Student: The target is Ferredoxin, from unclassified Candidatus Melainabacteria, possibly one domain of it.
Target sequence: MQHNIPFKKHVLVCLNETCKCQGGDKVFEKLKARIKELNLKKTFRPSRVICLGLCGKGPNVVVWPEGTVYCGFSEDNVEDLIQKHLLNNEVLTDLLYKADIPS
Starting binder, a 79-residue minibinder: MHYPNNYLLIAEKDGKRLKALAVKTDKENKYYILVAAGGEQYYSKEVDVPKEKLLDVIIEIFTEVLGVDPKDITVIDLN

Backbone model:
């Protein structure tokens, strides 16, 4: 195992102009606050990122290392992300990015 | 000249698919380099490099640290 960074997973919250206007800042702040409240700061790292080339159906959230991409992610989804995906490896299938749908 | 803030790379090593994501932090010249295999973290490092050197550093990690043949690396520009 070749780890220099202690976190088990990174949660990448996209902050491009579209995601920010759709509440991406609030998603990030709630995610960060809940991780702190649950004493999970050493395990899961929320990070702000510039757009990863995803469509404008934000807010977009990526979970790494799985590479899971969520679209239309709101503050109301934060608790499910933590309890289901981060802690129990249960993907939030209704939020998955669907790249095969043309705009 | 425009350089991406993020890179996605795919590589093959001994039949294993490696996926790498380079992510800019909120500090200038600081990036997380995250490598996954099979949905698990394989390698991770925080680096302090200029934006224009980021790709070179990622490729050096793949070749010199992870032992990937350069011809087996695919760079996907997220810009």
């Amino acid at each position: 195992m070749q780890h220099n960074i202690p976190f088990k997973k990174h949660v990448l919250v996209c902050l491009n102009e579209t995601c920010k206007c759709q509440g991406g800042d609030k998603v990030f702040e709630k995610l960060k606050a809940r991780i702190k409240e649950l004493n999970l700061k050493k395990t899961f790292r929320p990070s702000r990122v510039i757009c990863l080339g995803l469509c404008g159906k934000g807010p977009n959230v990526v979970v790494w290392p799985e590479g899971t991409v969520y679209c239309g992610f709101s503050e109301d989804n934060v608790e499910d992300l933590i309890q289901k995906h981060l802690l129990n490896n249960e993907v939030l299938t209704d939020l998955l990015y669907k790249a095969d749908i043309p705009s | 000249m425009h350089y991406p803030n993020n890179y996605l790379l795919i590589a093959e090593k001994d039949g294993k698919r490696l996926k790498a994501l380079a992510v800019k932090t909120d500090k200038e010249n600081k990036y997380y380099i995250l490598v996954a295999a099979g949905g698990e973290q394989y390698y991770s490092k925080e680096v302090d490099v200029p934006k224009e050197k980021l790709l070179d550093v990622i490729i050096e990690i793949f070749t010199e640290v992870l032992g990937v043949d350069p011809k087996d690396i695919t760079v996907i520009d997220l810009n």
Every structure and outcome here is a prediction model's opinion of the interface, not something measured at the bench. The first mutant is N6F/L34Q. N6 sits in a loop of the binder and L34 on its third strand. What happens?

Tutor: This mutant is predicted to impair binding by a large margin, so the starting design remains the parent. In the parent, N6 rests against the target's L52, while L34 covers the target's H10 and W64. With both replacements in place, the model no longer settles on a reliable placement, so there are no new contacts to read. A likely factor is that glutamine puts a polar group where an oily leucine met W64, but the two replacements were not separated.

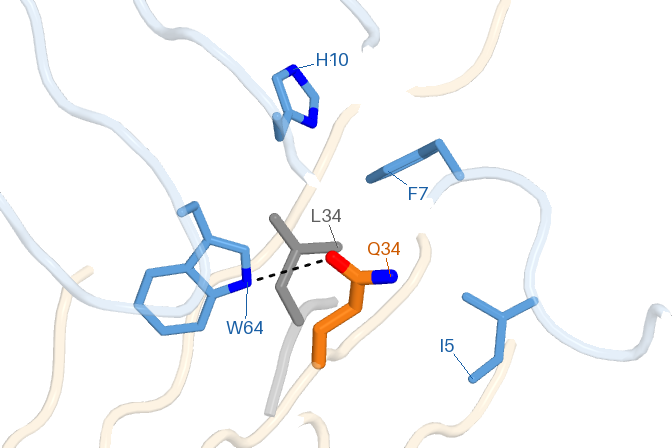
L34Q in the binder, with the old side chain in gray, the new one in orange and the target's I5, F7, H10 and W64 in blue. Each close-up shows one of several predicted models, with close polar atoms joined by dashes; the text counts only contacts that most of the models share.

Student: Now A20K/E40D/L66R/L78M. A20 is on strand 2, E40 on strand 4, L66 on the helix and L78 in a loop near the end of the chain.

Tutor: Binding is predicted to be much impaired, and the parent stays. None of the four residues does much at the interface beforehand: A20 grazes the target's W64, E40 grazes P65, L78 lightly meets L52 and G53, and L66 has no lasting target contact. The mutant has no dependable pose. Those contacts are too slight to explain so large a loss. Perhaps the new charges at positions 20 and 66, where the side chains were apolar, are part of it.

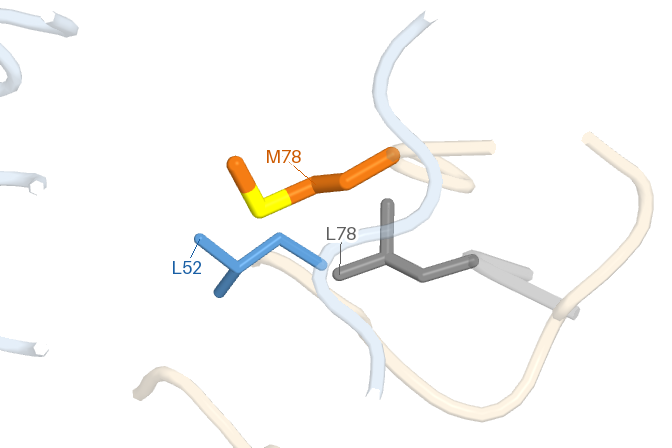
L78M in the binder, beside the target's L52.

Student: What about A20S/Y42L? That is strand 2 again, plus a tyrosine on strand 4.

Tutor: It is predicted to impair binding, though less drastically, and the parent is unchanged. A20 only skims the target's W64 and Y42 only skims H3, and once both are replaced the model can't place the binder with confidence. Serine is barely larger than alanine, and leucine is still apolar, so the contacts offer no clear reason for the loss.

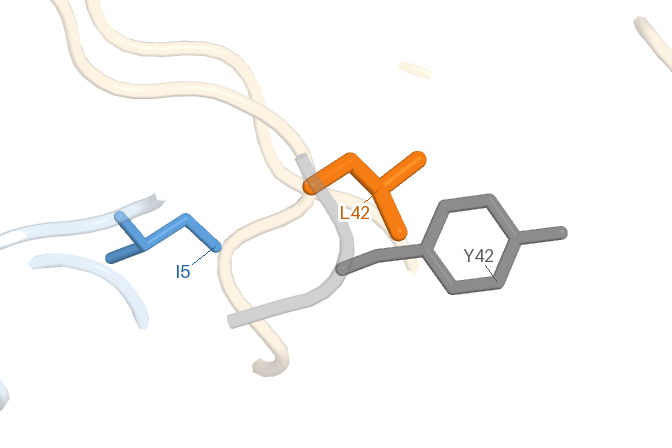
Y42L in the binder, with the target's I5.

Student: Next is V35I/T63A. V35 is on strand 3, and T63 is on the helix.

Tutor: This one is predicted to improve binding, so it becomes the new parent. The replaced residues hardly change their own contacts: I35 brushes the target's W64 just as V35 did, and position 63 has no steady target contact either way. The gains appear at residues that weren't edited. Q41 now rests on the target's P6, and S44 forms an H-bond with H10. Isoleucine's extra apolar bulk may help, but neither replacement can be credited alone.

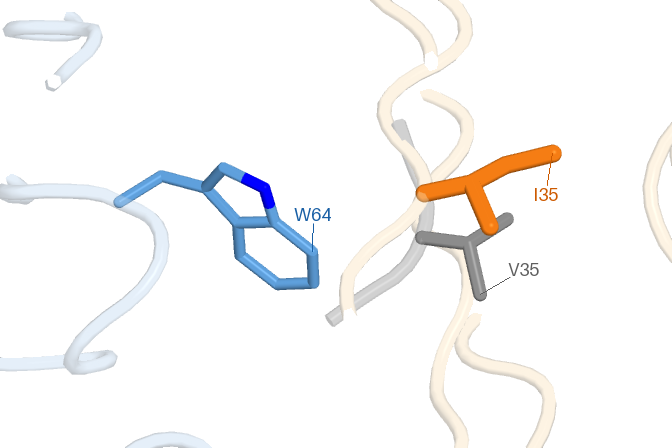
V35I in the binder, near the target's W64.

Student: Then K19R/Y32L/A36S/Q41P, which touches strands 2, 3 and 4.

Tutor: Binding is predicted to improve again, and all four replacements carry forward in the new parent. R19 keeps most of what K19 had: contact with the target's W64 and S103, and side-chain H-bonds to the backbone of P65 and P102. S36 still lies against W64, as A36 did. Y32 was in firm contact with S47 and V49, whereas L32 only skims H10, L12 and S47. Q41 gives up P6, W64 and P65, along with H-bonds to W64 and the backbone of F7, and P41 sits on K8 instead. Elsewhere, D26 gains backbone pairing with R48, while S44 loses its H-bond to H10. Arginine keeps lysine's positive charge, which probably explains why position 19 holds its contacts. The overall gain can't be assigned to any one replacement.

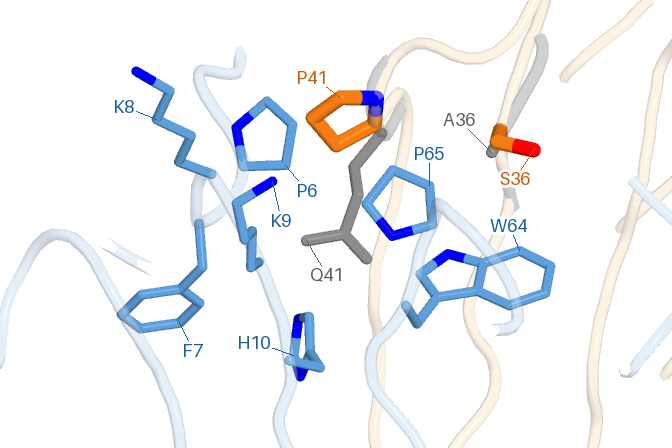
Q41P and A36S in the binder, with the target's P6, F7, K8, K9, H10, W64 and P65.

Student: How does D26Y/G39W do? Both positions are in binder loops.

Tutor: Predicted binding is severely impaired, so the parent is kept. D26 is busy in the parent: its backbone pairs with that of the target's R48, and its side chain forms a salt bridge with the same residue. G39 merely grazes P65. The mutant yields no trustworthy pose. Tyrosine lacks aspartate's negative charge, so it can't replace the salt bridge, which is a plausible part of the loss. The large tryptophan at 39 may matter too.

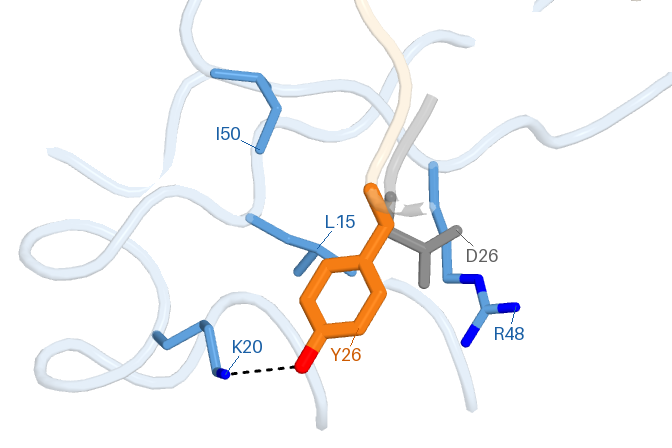
D26Y in the binder, with the target's L15, K20, R48 and I50.

Student: L21K/I35L comes next, with one residue on strand 2 and one on strand 3.

Tutor: That mutant is predicted to impair binding badly, and the parent stands. L21 lies on the target's W64, and I35 touches the same tryptophan more lightly. After the replacements, the model finds no pose it trusts. Lysine brings a charge to a spot where leucine offered W64 an oily surface, and that is the likelier problem, since I35L is a mild swap. The pair was tested only together, though.

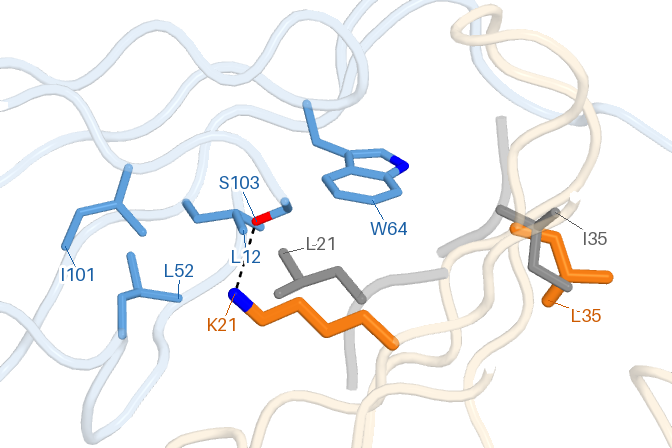
L21K and I35L in the binder, around the target's L12, L52, W64, I101 and S103.

Student: Try R19V/K24E/L34I/S44T. Those are two strand 2 residues, one on strand 3 and one on strand 4.

Tutor: It is predicted to impair binding heavily, and the parent stays. Here the binder is placed, but differently. V19 touches the target's W64 and G67 and H-bonds to W64 through its own backbone, but R19's side-chain H-bonds to P65 and P102 are gone. K24 had paired backbones with I50 and rested on it, while E24 has no steady contact. I34 swaps H10 and L12 for I5 and F7, keeping W64, and T44 now sits on I5. Valine's side chain can't form H-bonds, which would account for part of what position 19 loses.

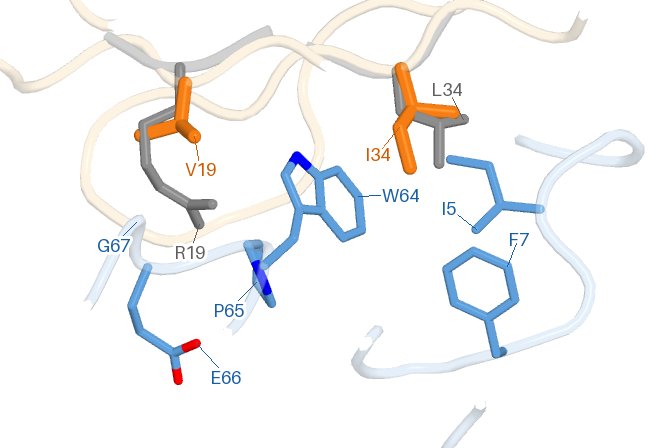
R19V and L34I, with the old binder laid onto the new pose, near the target's I5, F7, W64, P65, E66 and G67.

Student: And V23I/Y42E? V23 is on strand 2 and Y42 on strand 4.

Tutor: Binding is predicted to improve, and this mutant is the new parent. I23 rests on the target's L12 and V49, exactly as V23 did, and position 42 grazes P6 both before and after. The listed contacts therefore don't show where the gain comes from. One modest inference is that isoleucine offers L12 and V49 a little more apolar surface.

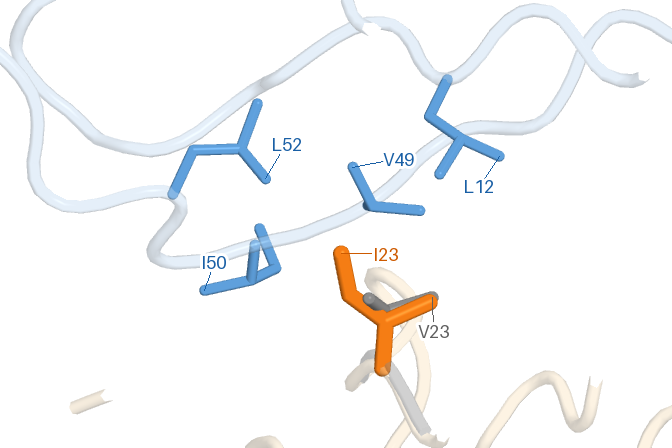
V23I in the binder, with the target's L12, V49, I50 and L52.

Student: Now S36I/G39M, on strand 3 and in the loop that follows it.

Tutor: A large loss of binding is predicted, and the parent remains. S36 lies against the target's W64 and G39 only grazes P65. The mutant has no reliable pose. Both replacements are much bulkier than what they replace, so crowding near W64 and P65 is a reasonable guess, but no more than that.

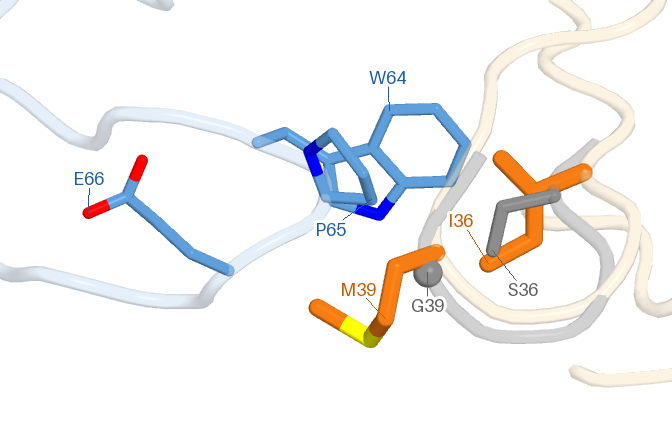
S36I and G39M in the binder, with the target's W64, P65 and E66.

Student: What does L21Y/L32M do, on strands 2 and 3?

Tutor: It is predicted to impair binding greatly, so the parent is retained. The pose shifts. Y21 only skims the target's W64, where L21 sat firmly, and M32 still brushes H10 and S47 but no longer L12. R19 loses both W64 and its H-bond to the backbone of P65, and I23 loses L12. P41 reaching W64 and S44 H-bonding to H10 don't make up for that. Tyrosine is larger and more polar than leucine, which may be why it fits less well at 21.

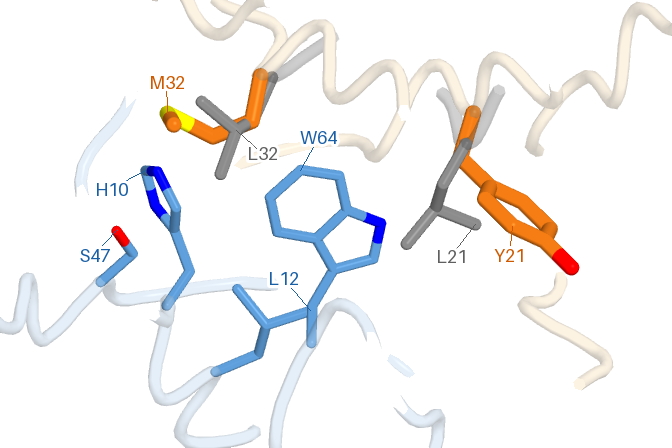
L32M and L21Y in the binder, with the target's H10, L12, S47 and W64.

Student: D26Q/Y43I returns to the loop aspartate and adds a strand 4 tyrosine.

Tutor: Binding is again predicted to be strongly impaired, with no change of parent. D26 holds the target's R48 by backbone pairing and a salt bridge, while Y43 just grazes P6. No confident placement survives. Glutamine is close to aspartate in character but uncharged, so losing the salt bridge is a fair inference, with Y43I as a possible contributor.

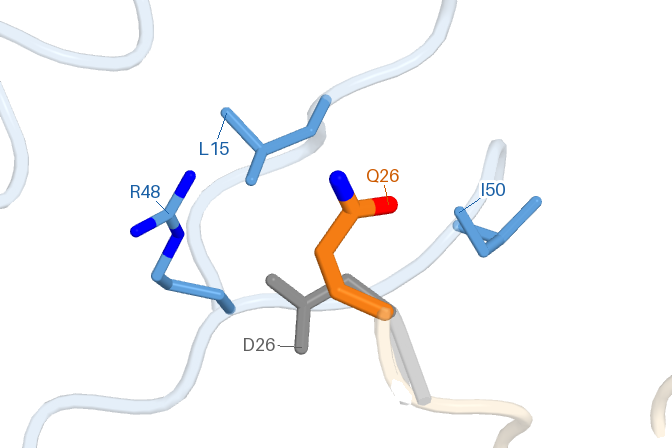
D26Q in the binder, with the target's L15, R48 and I50.

Student: Next, T25D/P41E. T25 is in the loop beside D26, and P41 is on strand 4.

Tutor: This mutant is predicted to impair binding by a wide margin, and the parent holds. The new residues do find partners: D25 forms a salt bridge with the target's R45, and E41 H-bonds to H3 and touches P65, though it leaves K8. But the pose shifts, and K24 loses I50 while D26 loses its backbone pairing with R48. New contacts from Y3 to I50 and S36 to P65 don't compensate. It seems that added polar contacts are no bargain if they come with the loss of that backbone pairing.

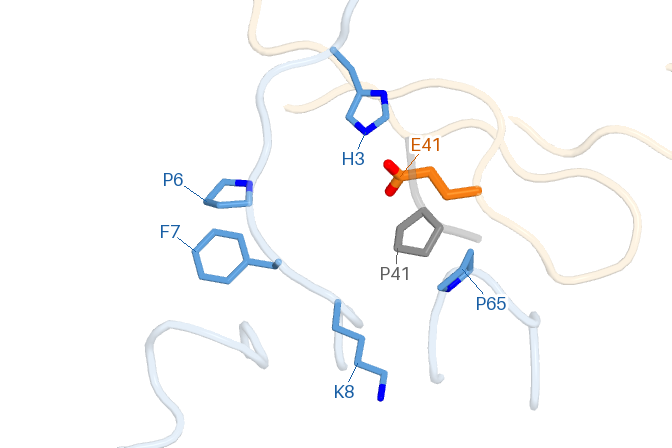
P41E in the binder, with the target's H3, P6, F7, K8 and P65.

Student: K24Y/E42Y/Y43R/V65A covers strand 2, strand 4 and the helix.

Tutor: Predicted binding drops sharply, so the parent stays. Y24 keeps both the backbone pairing with the target's I50 and the contact with its side chain. Y42 grazes P6 as E42 did, R43 loses the slight touch Y43 had there, and position 65 never meets the target steadily. L21 gains I101, but D26 loses its backbone pairing with R48. That lost pairing is the clearest change, though it hardly explains so large a drop.

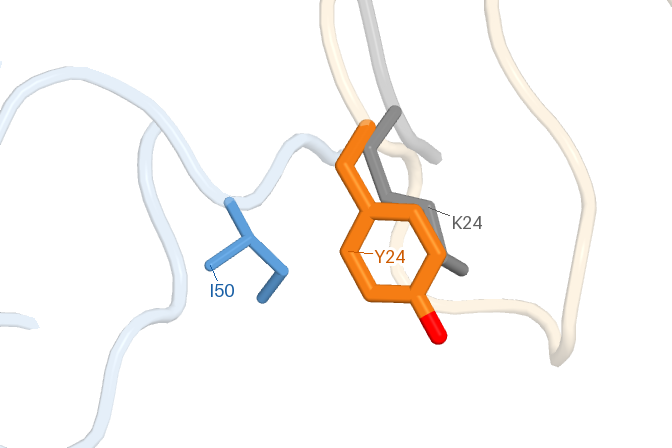
K24Y in the binder, beside the target's I50.

Student: How about L8F/I23F, on strands 1 and 2?

Tutor: It is predicted to impair binding severely, and the parent is kept. L8 rests on the target's W64, but F8 has no steady target contact. F23 still meets L12 and V49. Around them, R19 loses W64 and its H-bond to the backbone of P65, and D26 loses its backbone pairing with R48, while L32 gains H10 and P41 gains W64. Phenylalanine is bulkier than either residue it replaces, which may disturb the fit.

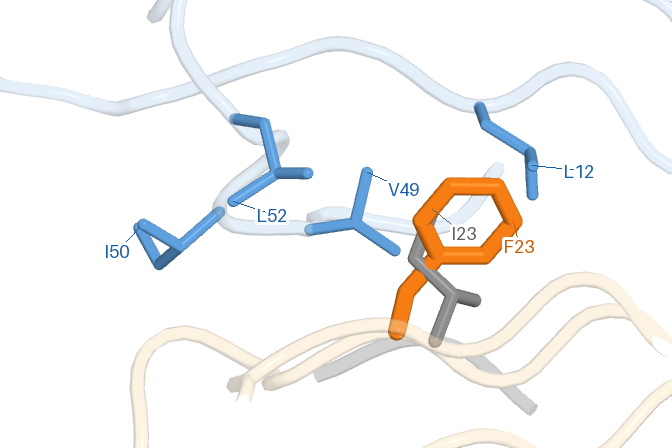
I23F in the binder, with the target's L12, V49, I50 and L52.

Student: Then R19Q/T25Y/S44T/V65S, spread over strand 2, a loop, strand 4 and the helix.

Tutor: A large impairment is predicted, and the parent is unchanged. R19 covers the target's W64 and H-bonds to the backbone of P65, S44 sits on H10, T25 skims R48, V49 and I50, and V65 has no steady contact. The mutant has no dependable pose. Glutamine is shorter than arginine and uncharged, so it may not serve as well at 19, but four replacements together leave the cause open.

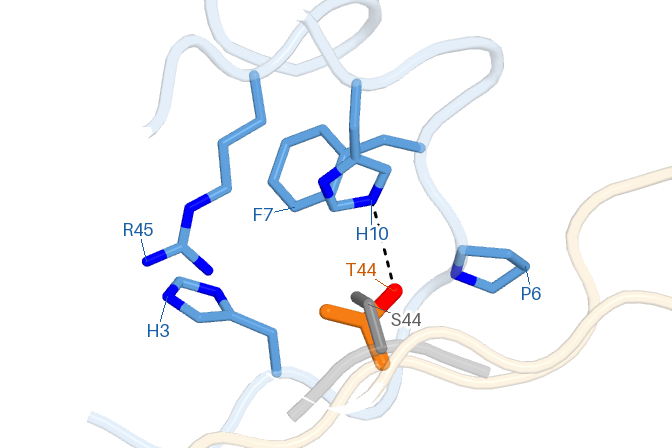
S44T in the binder, with the target's H3, P6, F7, H10 and R45.

Student: L34D/I35V changes two neighbours on strand 3.

Tutor: Binding is predicted to suffer greatly, and the parent stays. L34 touches the target's H10, L12 and W64, while I35 only skims W64. The model can't place this mutant reliably. Aspartate sets a negative charge against the apolar L12 and W64, which is the probable trouble, since I35V is a small change.

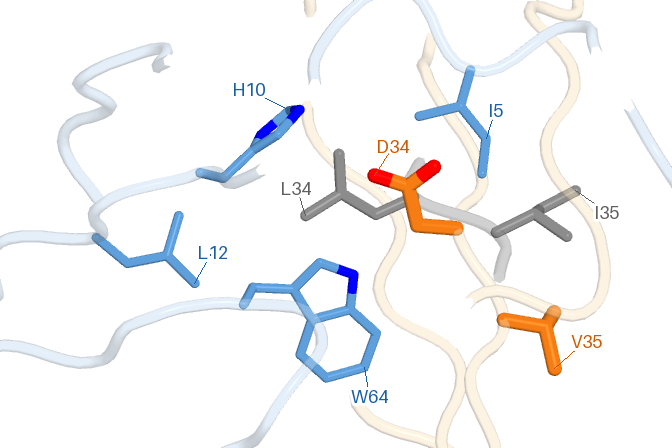
L34D and I35V in the binder, with the target's I5, H10, L12 and W64.

Student: And R19T/I23F, both on strand 2?

Tutor: It is predicted to impair binding strongly, so the parent is not replaced. T19 has no steady contact, losing both W64 and the backbone of P65. F23 keeps the target's L12 and V49 and even adds L52. Yet L21 comes off W64 and D26 loses its backbone pairing with R48, with only P41 gaining W64. Threonine is probably too short to do arginine's job.

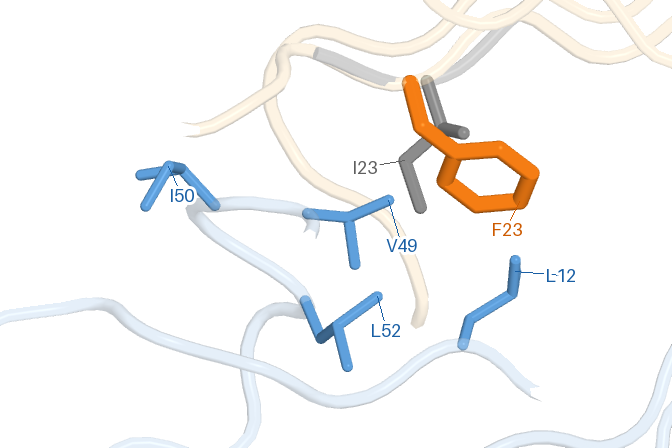
I23F in the binder, with the target's L12, V49, I50 and L52.

Student: So which design finishes best?

Tutor: The V23I/Y42E mutant, which also carries V35I/T63A and K19R/Y32L/A36S/Q41P. It is predicted to bind far better than the starting design, with a confident interface.
Final binder: MHYPNNYLLIAEKDGKRLRALAIKTDKENKYLILISAGGEPEYSKEVDVPKEKLLDVIIEIFAEVLGVDPKDITVIDLN

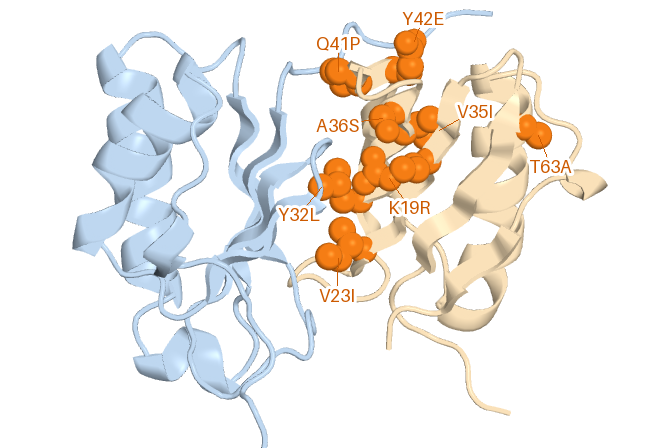
The whole final complex, with the target in pale blue, the binder in pale orange and the side chains that differ from the start as orange spheres.

Student: What does this target want from a binder?

Tutor: The predictions favor an apolar face over the target's W64, with L8, L21 and L34 on it and L34 also reaching H10 and L12. Every mutant that changed one of these leucines lost ground, whether the newcomer was polar, charged or, as with L8F and L34I, still apolar. Position 36 also lies on W64 and seems to want something small: alanine and serine both appear in parents, while isoleucine came with a loss.

At 19, a long, positively charged side chain is favored, touching W64 and H-bonding to the backbone of P65. Valine, glutamine and threonine all came with losses. Position 23 suits a branched apolar residue against L12 and V49. Phenylalanine kept those contacts, yet both mutants carrying it fared much worse.

At the other edge, D26 should stay acidic for R48, and K24 should keep its backbone pairing with I50, though K24Y shows that pairing alone isn't enough. P41 on K8 and S44 on H10 complete the interface, and replacing either of them in the final design went with a loss.

What to avoid, then, is charge facing W64, bulk at 36 and perhaps 39, and any change that costs D26 its hold on R48. Since replacements always came in groups, these are leanings about positions, not proof for any single residue.